User: The target is the UPF0102 protein TPSD3_11435 from Gammaproteobacteria: MPSSASQQQLGRWAEDTARRHLCAQGLTWLCSNYRCRFGEIDLIMQQGEVIVLVEVRYRKNTHYGGAAVSIDARKQQRLLHTASHYLQHHPELADCTCRFDAVLLEGDLHSPQLDWVIDAFQAS

My starting nanobody is: QVQLVESGGGSVQAGGSLRLSCAASGSISSIRLVGWFRQAPGKEREGVAALDTRRGIPYYANSVKGRFTVSLDNAKNTVYLQMNSLKPEDTALYYCAAALRPFSPWSSALIYDYWGQGTQVTVSA

Folding the sequences together gives this model.
Amino acid sequence: MPSSASQQQLGRWAEDTARRHLCAQGLTWLCSNYRCRFGEIDLIMQQGEVIVLVEVRYRKNTHYGGAAVSIDARKQQRLLHTASHYLQHHPELADCTCRFDAVLLEGDLHSPQLDWVIDAFQAS
Amino acid sequence: QVQLVESGGGSVQAGGSLRLSCAASGSISSIRLVGWFRQAPGKEREGVAALDTRRGIPYYANSVKGRFTVSLDNAKNTVYLQMNSLKPEDTALYYCAAALRPFSPWSSALIYDYWGQGTQVTVSA
Repeated sequence: MPSSASQQQLGRWAEDTARRHLCAQGLTWLCSNYRCRFGEIDLIMQQGEVIVLVEVRYRKNTHYGGAAVSIDARKQQRLLHTASHYLQHHPELADCTCRFDAVLLEGDLHSPQLDWVIDAFQAS
Repeated sequence: QVQLVESGGGSVQAGGSLRLSCAASGSISSIRLVGWFRQAPGKEREGVAALDTRRGIPYYANSVKGRFTVSLDNAKNTVYLQMNSLKPEDTALYYCAAALRPFSPWSSALIYDYWGQGTQVTVSA
């Protein structure tokens, strides 16, 4: 990524970086940027019988060190509705459970720090 | 539409047992998760136990693990919470809840679509 990349380019880079990391950890990619009237999910992955729904964030100059990603109840509800919409269209996934994870990318675009927060909704 | 009706609450001495029932009616074939929550006066509602109704997988809060058992009677469309070795701190209003999607975590009230009115459990010292 060039250092003067647009917000749109940074978003795509962050999502691609997160997807590649999760695939390297053994997850299977199903879908990127799933959108419906309720909202959008950045990545949808699968780990065995679990559908993993991923929020991806990039922060170049923010010291967001170590703290768990917090998502308020309204945003959680929108994500749940969006995920339900996806699953409604994929009956082959009916036996899977679902989990929301977050991936935070920070720092230098050439060597970012990546923090994968498993089950990010549990803190509420 | 799904309706949930709890029963089986009451008063018992510490060390005693009670079995709560959650009877489901309506469009129940779509239910994937049934949860039990409790709320004591002045405290926040908390998840106690849940059952993935298709996979048969139970979940328990650490505070009740080994003492409470959740089960399903498909013929009666009823989920049970067997509560053994009851303690005064188990005193609460107990709610049954049902979810159409088995989202994690099972203990988050936000994932549940339907709620019962609750049944009181009182455990005396």

Where does it sit?

Model: Nothing here comes from an assay: a model predicts every structure and every effect on binding. Numbering runs sequentially along each chain, without an antibody scheme.

The binder's CDR3 lies along the target's strand at T97 to F100, between a helical face carrying L80, A83 and L87 and a loop carrying D119, F121 and Q122. The binder's R32 in CDR1 and R54 in CDR2 reach the target's A94 and D95, respectively.

User: Is the R55Y variant, in CDR2, worth synthesizing if I go by predicted affinity?

Model: No, it is predicted to bind far worse. R55 only grazes the target's E49, D95 and T97, yet with tyrosine the complex cannot be modelled reliably. The ring may fit poorly there, but such light contacts don't explain the loss.

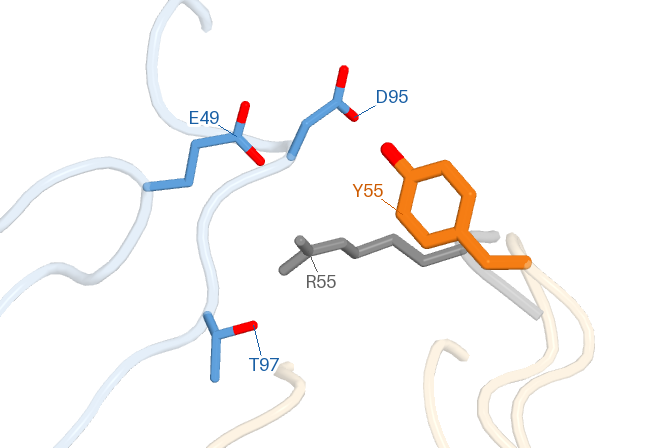
R55Y near the target's E49, D95 and T97, with the old side chain in gray, the new one in orange and target residues in blue. Only one of the repeated predictions is pictured each time, with dashes for its possible hydrogen bonds; some don't hold up in repeat predictions, and the text doesn't count them.

User: How would binding shift if the binder took on P102A in CDR3?

Model: It is expected to strengthen greatly, making this the current lead. Both residues rest against the target's T97 and form a backbone hydrogen bond with C98, so the contacts don't explain the gain. Removing proline's ring may let the loop settle more comfortably along the strand.

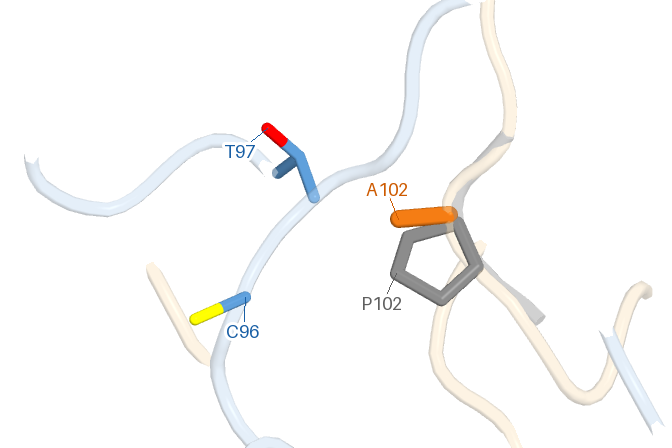
P102A beside the target's C96 and T97.

User: So if I introduce I57T+R101Y, does binding go down?

Model: No, it is predicted to go up, and both substitutions join the current lead. Position 57 in CDR2 has no lasting contact either way. In CDR3, R101 lay against the target's L87, while tyrosine covers S84 too. A ring plausibly suits this uncharged helical patch, though the step doesn't separate the two changes.

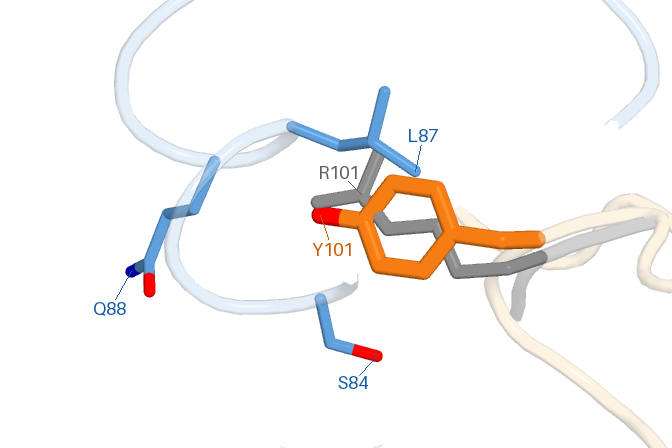
R101Y with the target's S84, L87 and Q88.

User: Is predicted binding better after R55E+S104G+S108R, or not?

Model: It's predicted to be much worse, with no dependable binding arrangement. In the current lead, R55 forms a salt bridge with the target's E49 and a hydrogen bond to D95's backbone, so glutamate would face acidic neighbours. In CDR3, S104 hydrogen-bonds to C98 through its backbone and also to D119, and glycine removes its hydroxyl. S108 has no regular partner. Any of these changes could contribute.

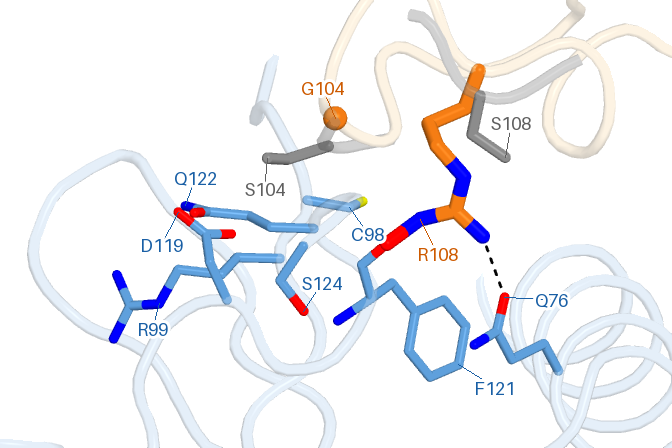
S104G and S108R with target residues including Q76, C98, R99 and D119.

User: Characterise the effect of R55M on binding.

Model: Neutral: predicted binding is about the same, so the current lead stays. Methionine gives up the salt bridge to the target's E49 and the hydrogen bond to D95, and simply leans on D95. Those polar contacts apparently add little overall, perhaps because water competes for them.

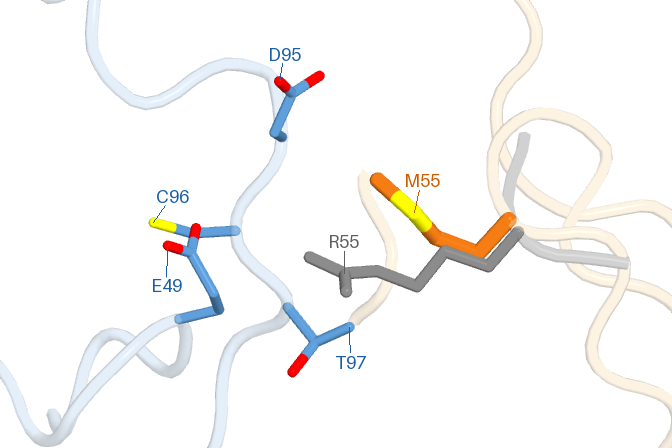
R55M near the target's E49, D95 and T97.

User: Is P105T, in CDR3, worth synthesizing if my goal is higher predicted affinity?

Model: No, it is expected to bind far worse. P105 sits against the target's F121 and Q122, and threonine keeps only F121. The binder's F103 also loses the target's L87, although R32 gains contact with D95. Proline's ring may both fit this surface and hold CDR3 in shape.

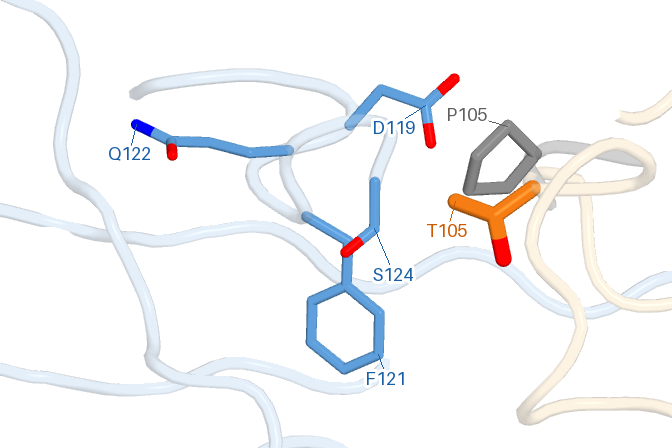
P105T by the target's D119, F121 and Q122.

User: How would binding shift with R55G?

Model: It is not predicted to shift appreciably, and the current lead keeps arginine. Glycine has no persistent contact with the target's E49, D95 or anything else. The side chain at 55 thus looks dispensable, which suggests tyrosine's earlier trouble came from what it added.

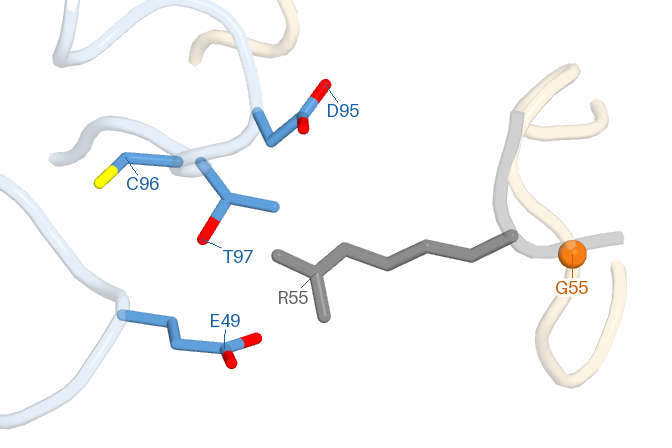
R55G near the target's E49, D95 and T97.

User: If I introduce Y101I+P105R+S108G, does binding go down?

Model: Yes, it is expected to drop sharply. I101 keeps the target's S84 and L87 and adds A83 and C98. R105 trades proline's packing for a salt bridge to D119 and hydrogen bonds to the backbone of D119 and F121, while G108 just brushes A123.

However, the binder's F103 loses A83 and L87, and R32 loses its hydrogen bond to D95. The new contacts may come at the cost of displacing F103, though no single substitution can be blamed.

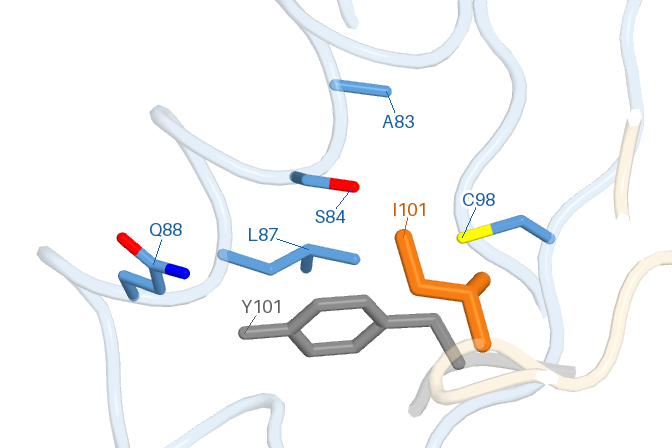
Y101I among the target's A83, S84, L87 and C98.

User: Is computed binding better after I28T+I111V, or not?

Model: No, it's predicted to be worse. Position 28 in CDR1 stays clear of the target. In CDR3, I111 presses on the target's L80, which the shorter valine hardly reaches. That could weaken hydrophobic packing, but I28T might also act indirectly.

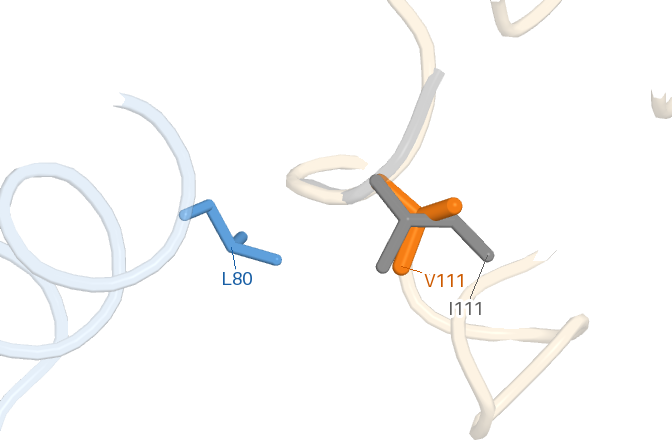
I111V next to the target's L80.

User: Characterise the effect of R54K+L110D.

Model: Unfavourable: modelled binding suffers. K54 retains the salt bridge to the target's D95 but loses arginine's hydrogen bond to the A94 backbone. In CDR3, L110 lay across A73, Q76 and Q77, whereas aspartate offers only a hydrogen bond to Q77. A small charged group probably replaces that packing poorly, though either change could matter.

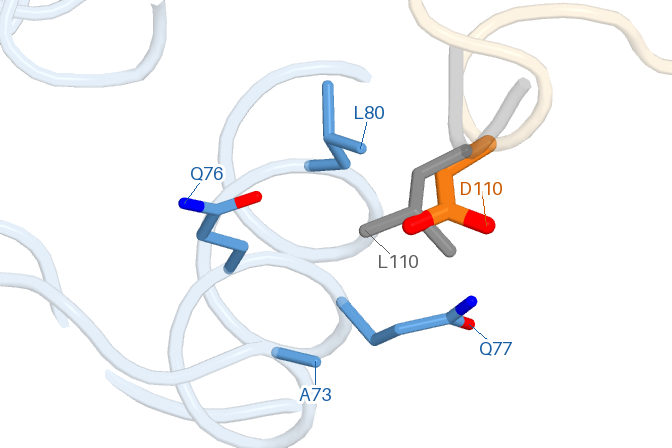
L110D facing the target's A73, Q76 and Q77.

User: Is P105I worth making, judging by predicted affinity?

Model: No, it is predicted to bind worse. Isoleucine keeps the target's F121 and Q122 and even reaches L80. But the binder's F103 comes off L87, and L110 comes off A73 and Q76. Hydrophobicity alone seems unable to replace proline's shaping of the loop.

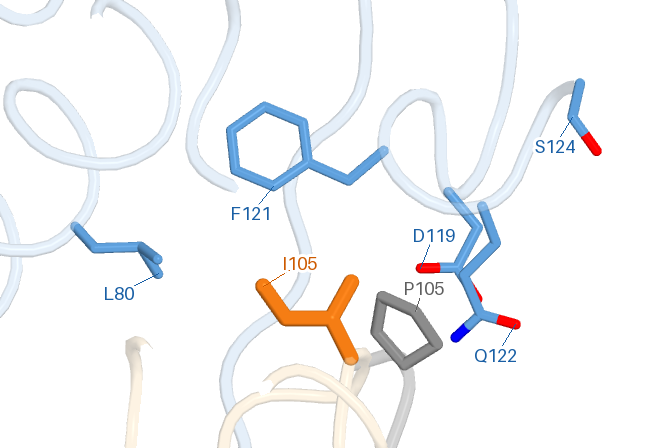
P105I with the target's L80, F121 and Q122.

User: How would binding shift with A102P+P105I?

Model: It is expected to weaken greatly. P102 keeps alanine's contacts with the target's T97 and C98, while I105 holds F121 but loses Q122. The binder's R32 loses hydrogen bonds to the backbone of D95 and C96, and L110 leaves A73. The predicted drop exceeds that of P105I alone, again suggesting that proline is unwelcome at 102.

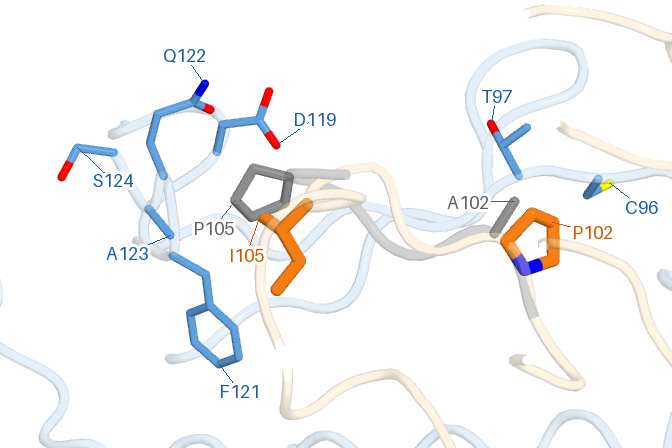
A102P and P105I with target residues including T97, F121 and Q122.

User: If I introduce R32D+S104G, does binding go down?

Model: Yes, it is predicted to fall steeply, and no convincing complex emerges. R32 hydrogen-bonds to the target's backbone at A94, D95 and C96. Aspartate cannot donate those bonds and brings negative charge near D95. Glycine again removes the S104 hydroxyl that can pair with D119. Their separate costs are unknown.

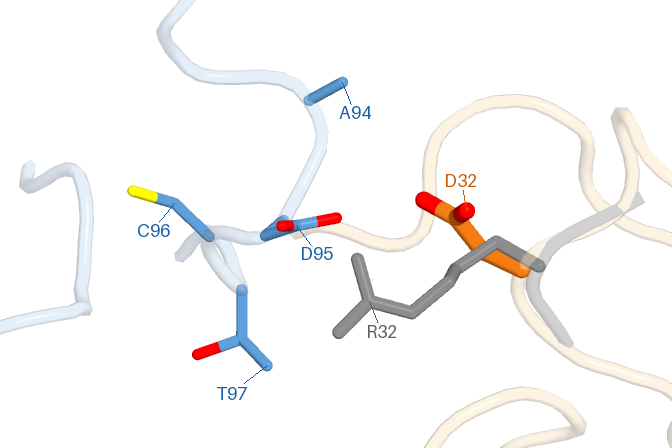
R32D, laid onto the earlier design's pose, by the target's A94, D95 and C96.

User: Is predicted binding better after R32W+A102Y, or not?

Model: No, it's modelled as worse. W32 lies over the target's D95, C96 and T97 without arginine's hydrogen bonds. Y102 makes the same T97 and C98 contacts as alanine. Meanwhile, the binder's R55 loses its salt bridge to E49 and F103 loses L87. The lost hydrogen bonds or the added bulk may be responsible.

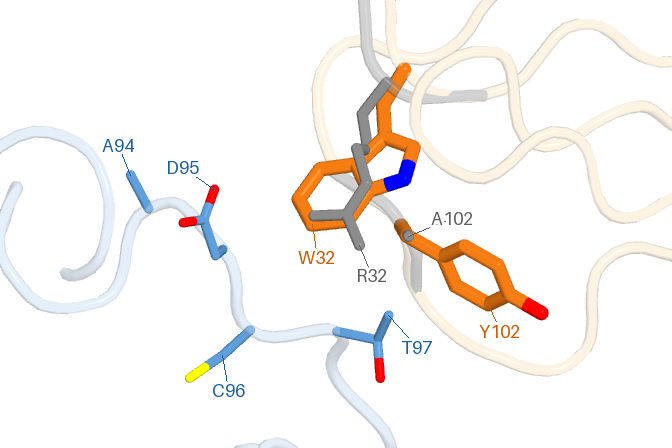
R32W and A102Y along the target's A94 to T97.

User: Characterise the effect of Y101F+P105I.

Model: Unfavourable: predicted binding declines. F101 keeps the target's S84 and L87 and adds Q88, while I105 touches L80 and F121 but not Q122. The binder's L110 shifts off A73 and Q76 and gains L80. The outcome resembles P105I alone, so there is no clear sign that Y101's hydroxyl matters.

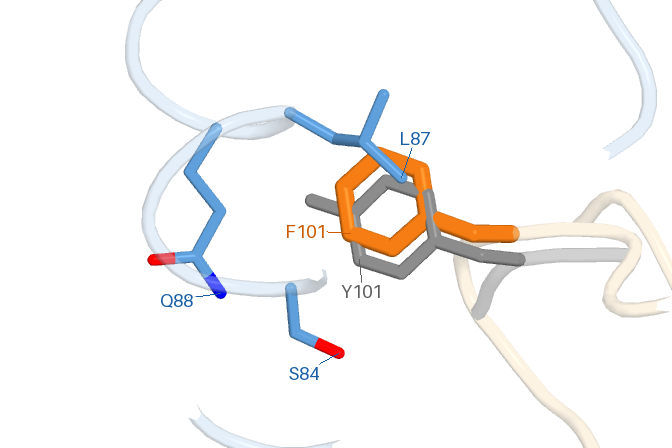
Y101F with the target's S84, L87 and Q88.

User: Is D52N+W106P+I111V worth synthesizing if I want higher predicted affinity?

Model: Yes, it is predicted to bind better, and it becomes the current lead. Position 52 in CDR2 only skims the target's T97 before and after, position 106 in CDR3 has no stable contact, and V111 this time keeps its hold on L80.

The contact changes lie elsewhere. The binder's R32 and Y101 now pack against A94, and R32 gains a salt bridge to D95. R32 gives up its backbone-directed hydrogen bonds to D95 and C96, as does R55 to D95. Proline might stiffen CDR3, and asparagine removes a negative charge near an acidic patch, but neither effect is isolated.

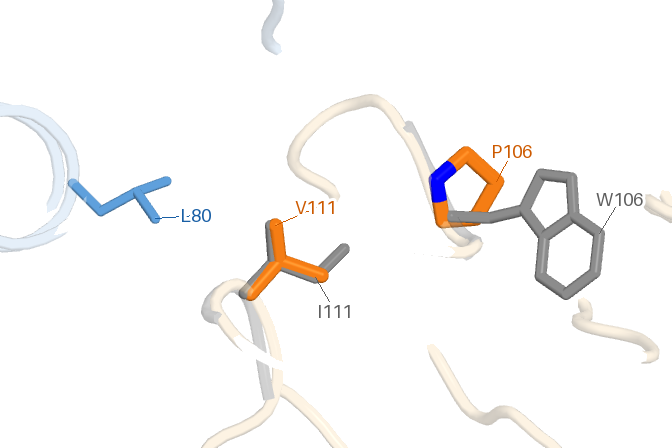
I111V and W106P, shown with the target's L80.

User: How would binding shift with R32Y+R54Y+F103S?

Model: It is expected to weaken severely, leaving no trustworthy placement on the target. The tyrosines remove the salt bridges that R32 and R54 make with the target's D95. Serine removes the CDR3 ring nestled among L80, A83, L87, C98 and F100. Charge pairing and hydrophobic packing go together here, so their shares can't be separated.

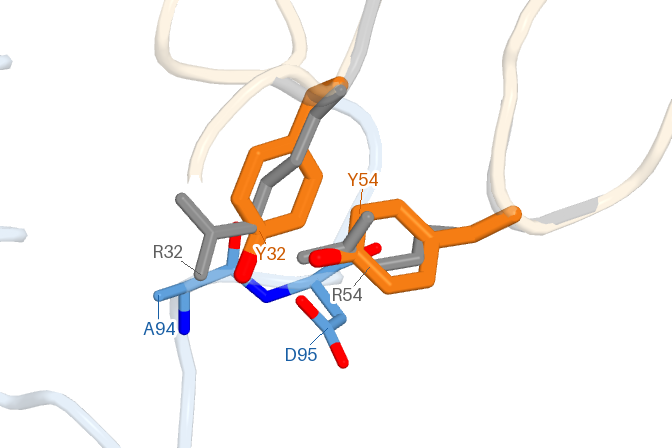
R32Y and R54Y, laid onto the earlier design's pose, near the target's A94 and D95.

User: Which design comes out best overall?

Model: The one carrying D52N+I57T+R101Y+P102A+W106P+I111V. It is predicted to bind far better than the start, with a confidently modelled interface.

Its sequence is: QVQLVESGGGSVQAGGSLRLSCAASGSISSIRLVGWFRQAPGKEREGVAALNTRRGTPYYANSVKGRFTVSLDNAKNTVYLQMNSLKPEDTALYYCAAALYAFSPPSSALVYDYWGQGTQVTVSA

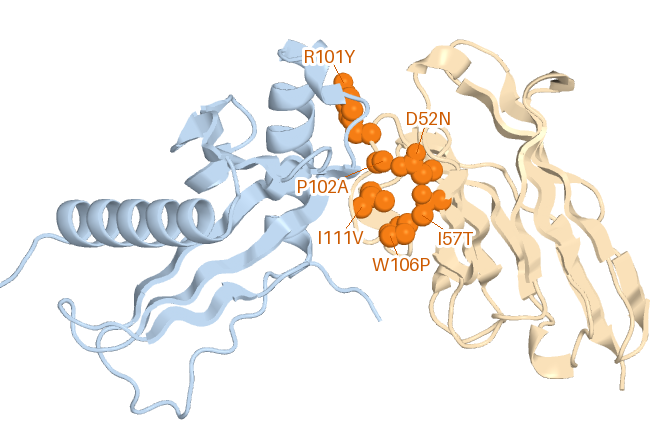
The final complex, with the target in pale blue, the binder in pale orange and side chains that differ from the start as orange spheres.

User: What does this target want from a binder?

Model: The predictions favour a CDR3 whose backbone pairs with the target's C98 at binder positions 102 and 104. The clearest evidence, from single substitutions, supports alanine over proline at 102 and proline at 105, against the target's F121 and Q122.

Combined changes give less certain support to the rest. They favour the binder's F103 in the hydrophobic patch around the target's L80, L87 and F100, an aromatic at 101 over S84 and L87, and serine at 104 for D119. They also favour aliphatic side chains at 110 and 111 along the helix, and arginines at 32 and 54 facing A94 and D95.

Position 55 tolerates methionine or glycine, but tyrosine looks best avoided. The predictions also discourage acidic residues near the target's E49 and D95, and extra contacts gained while F103 or L110 slips off the helix.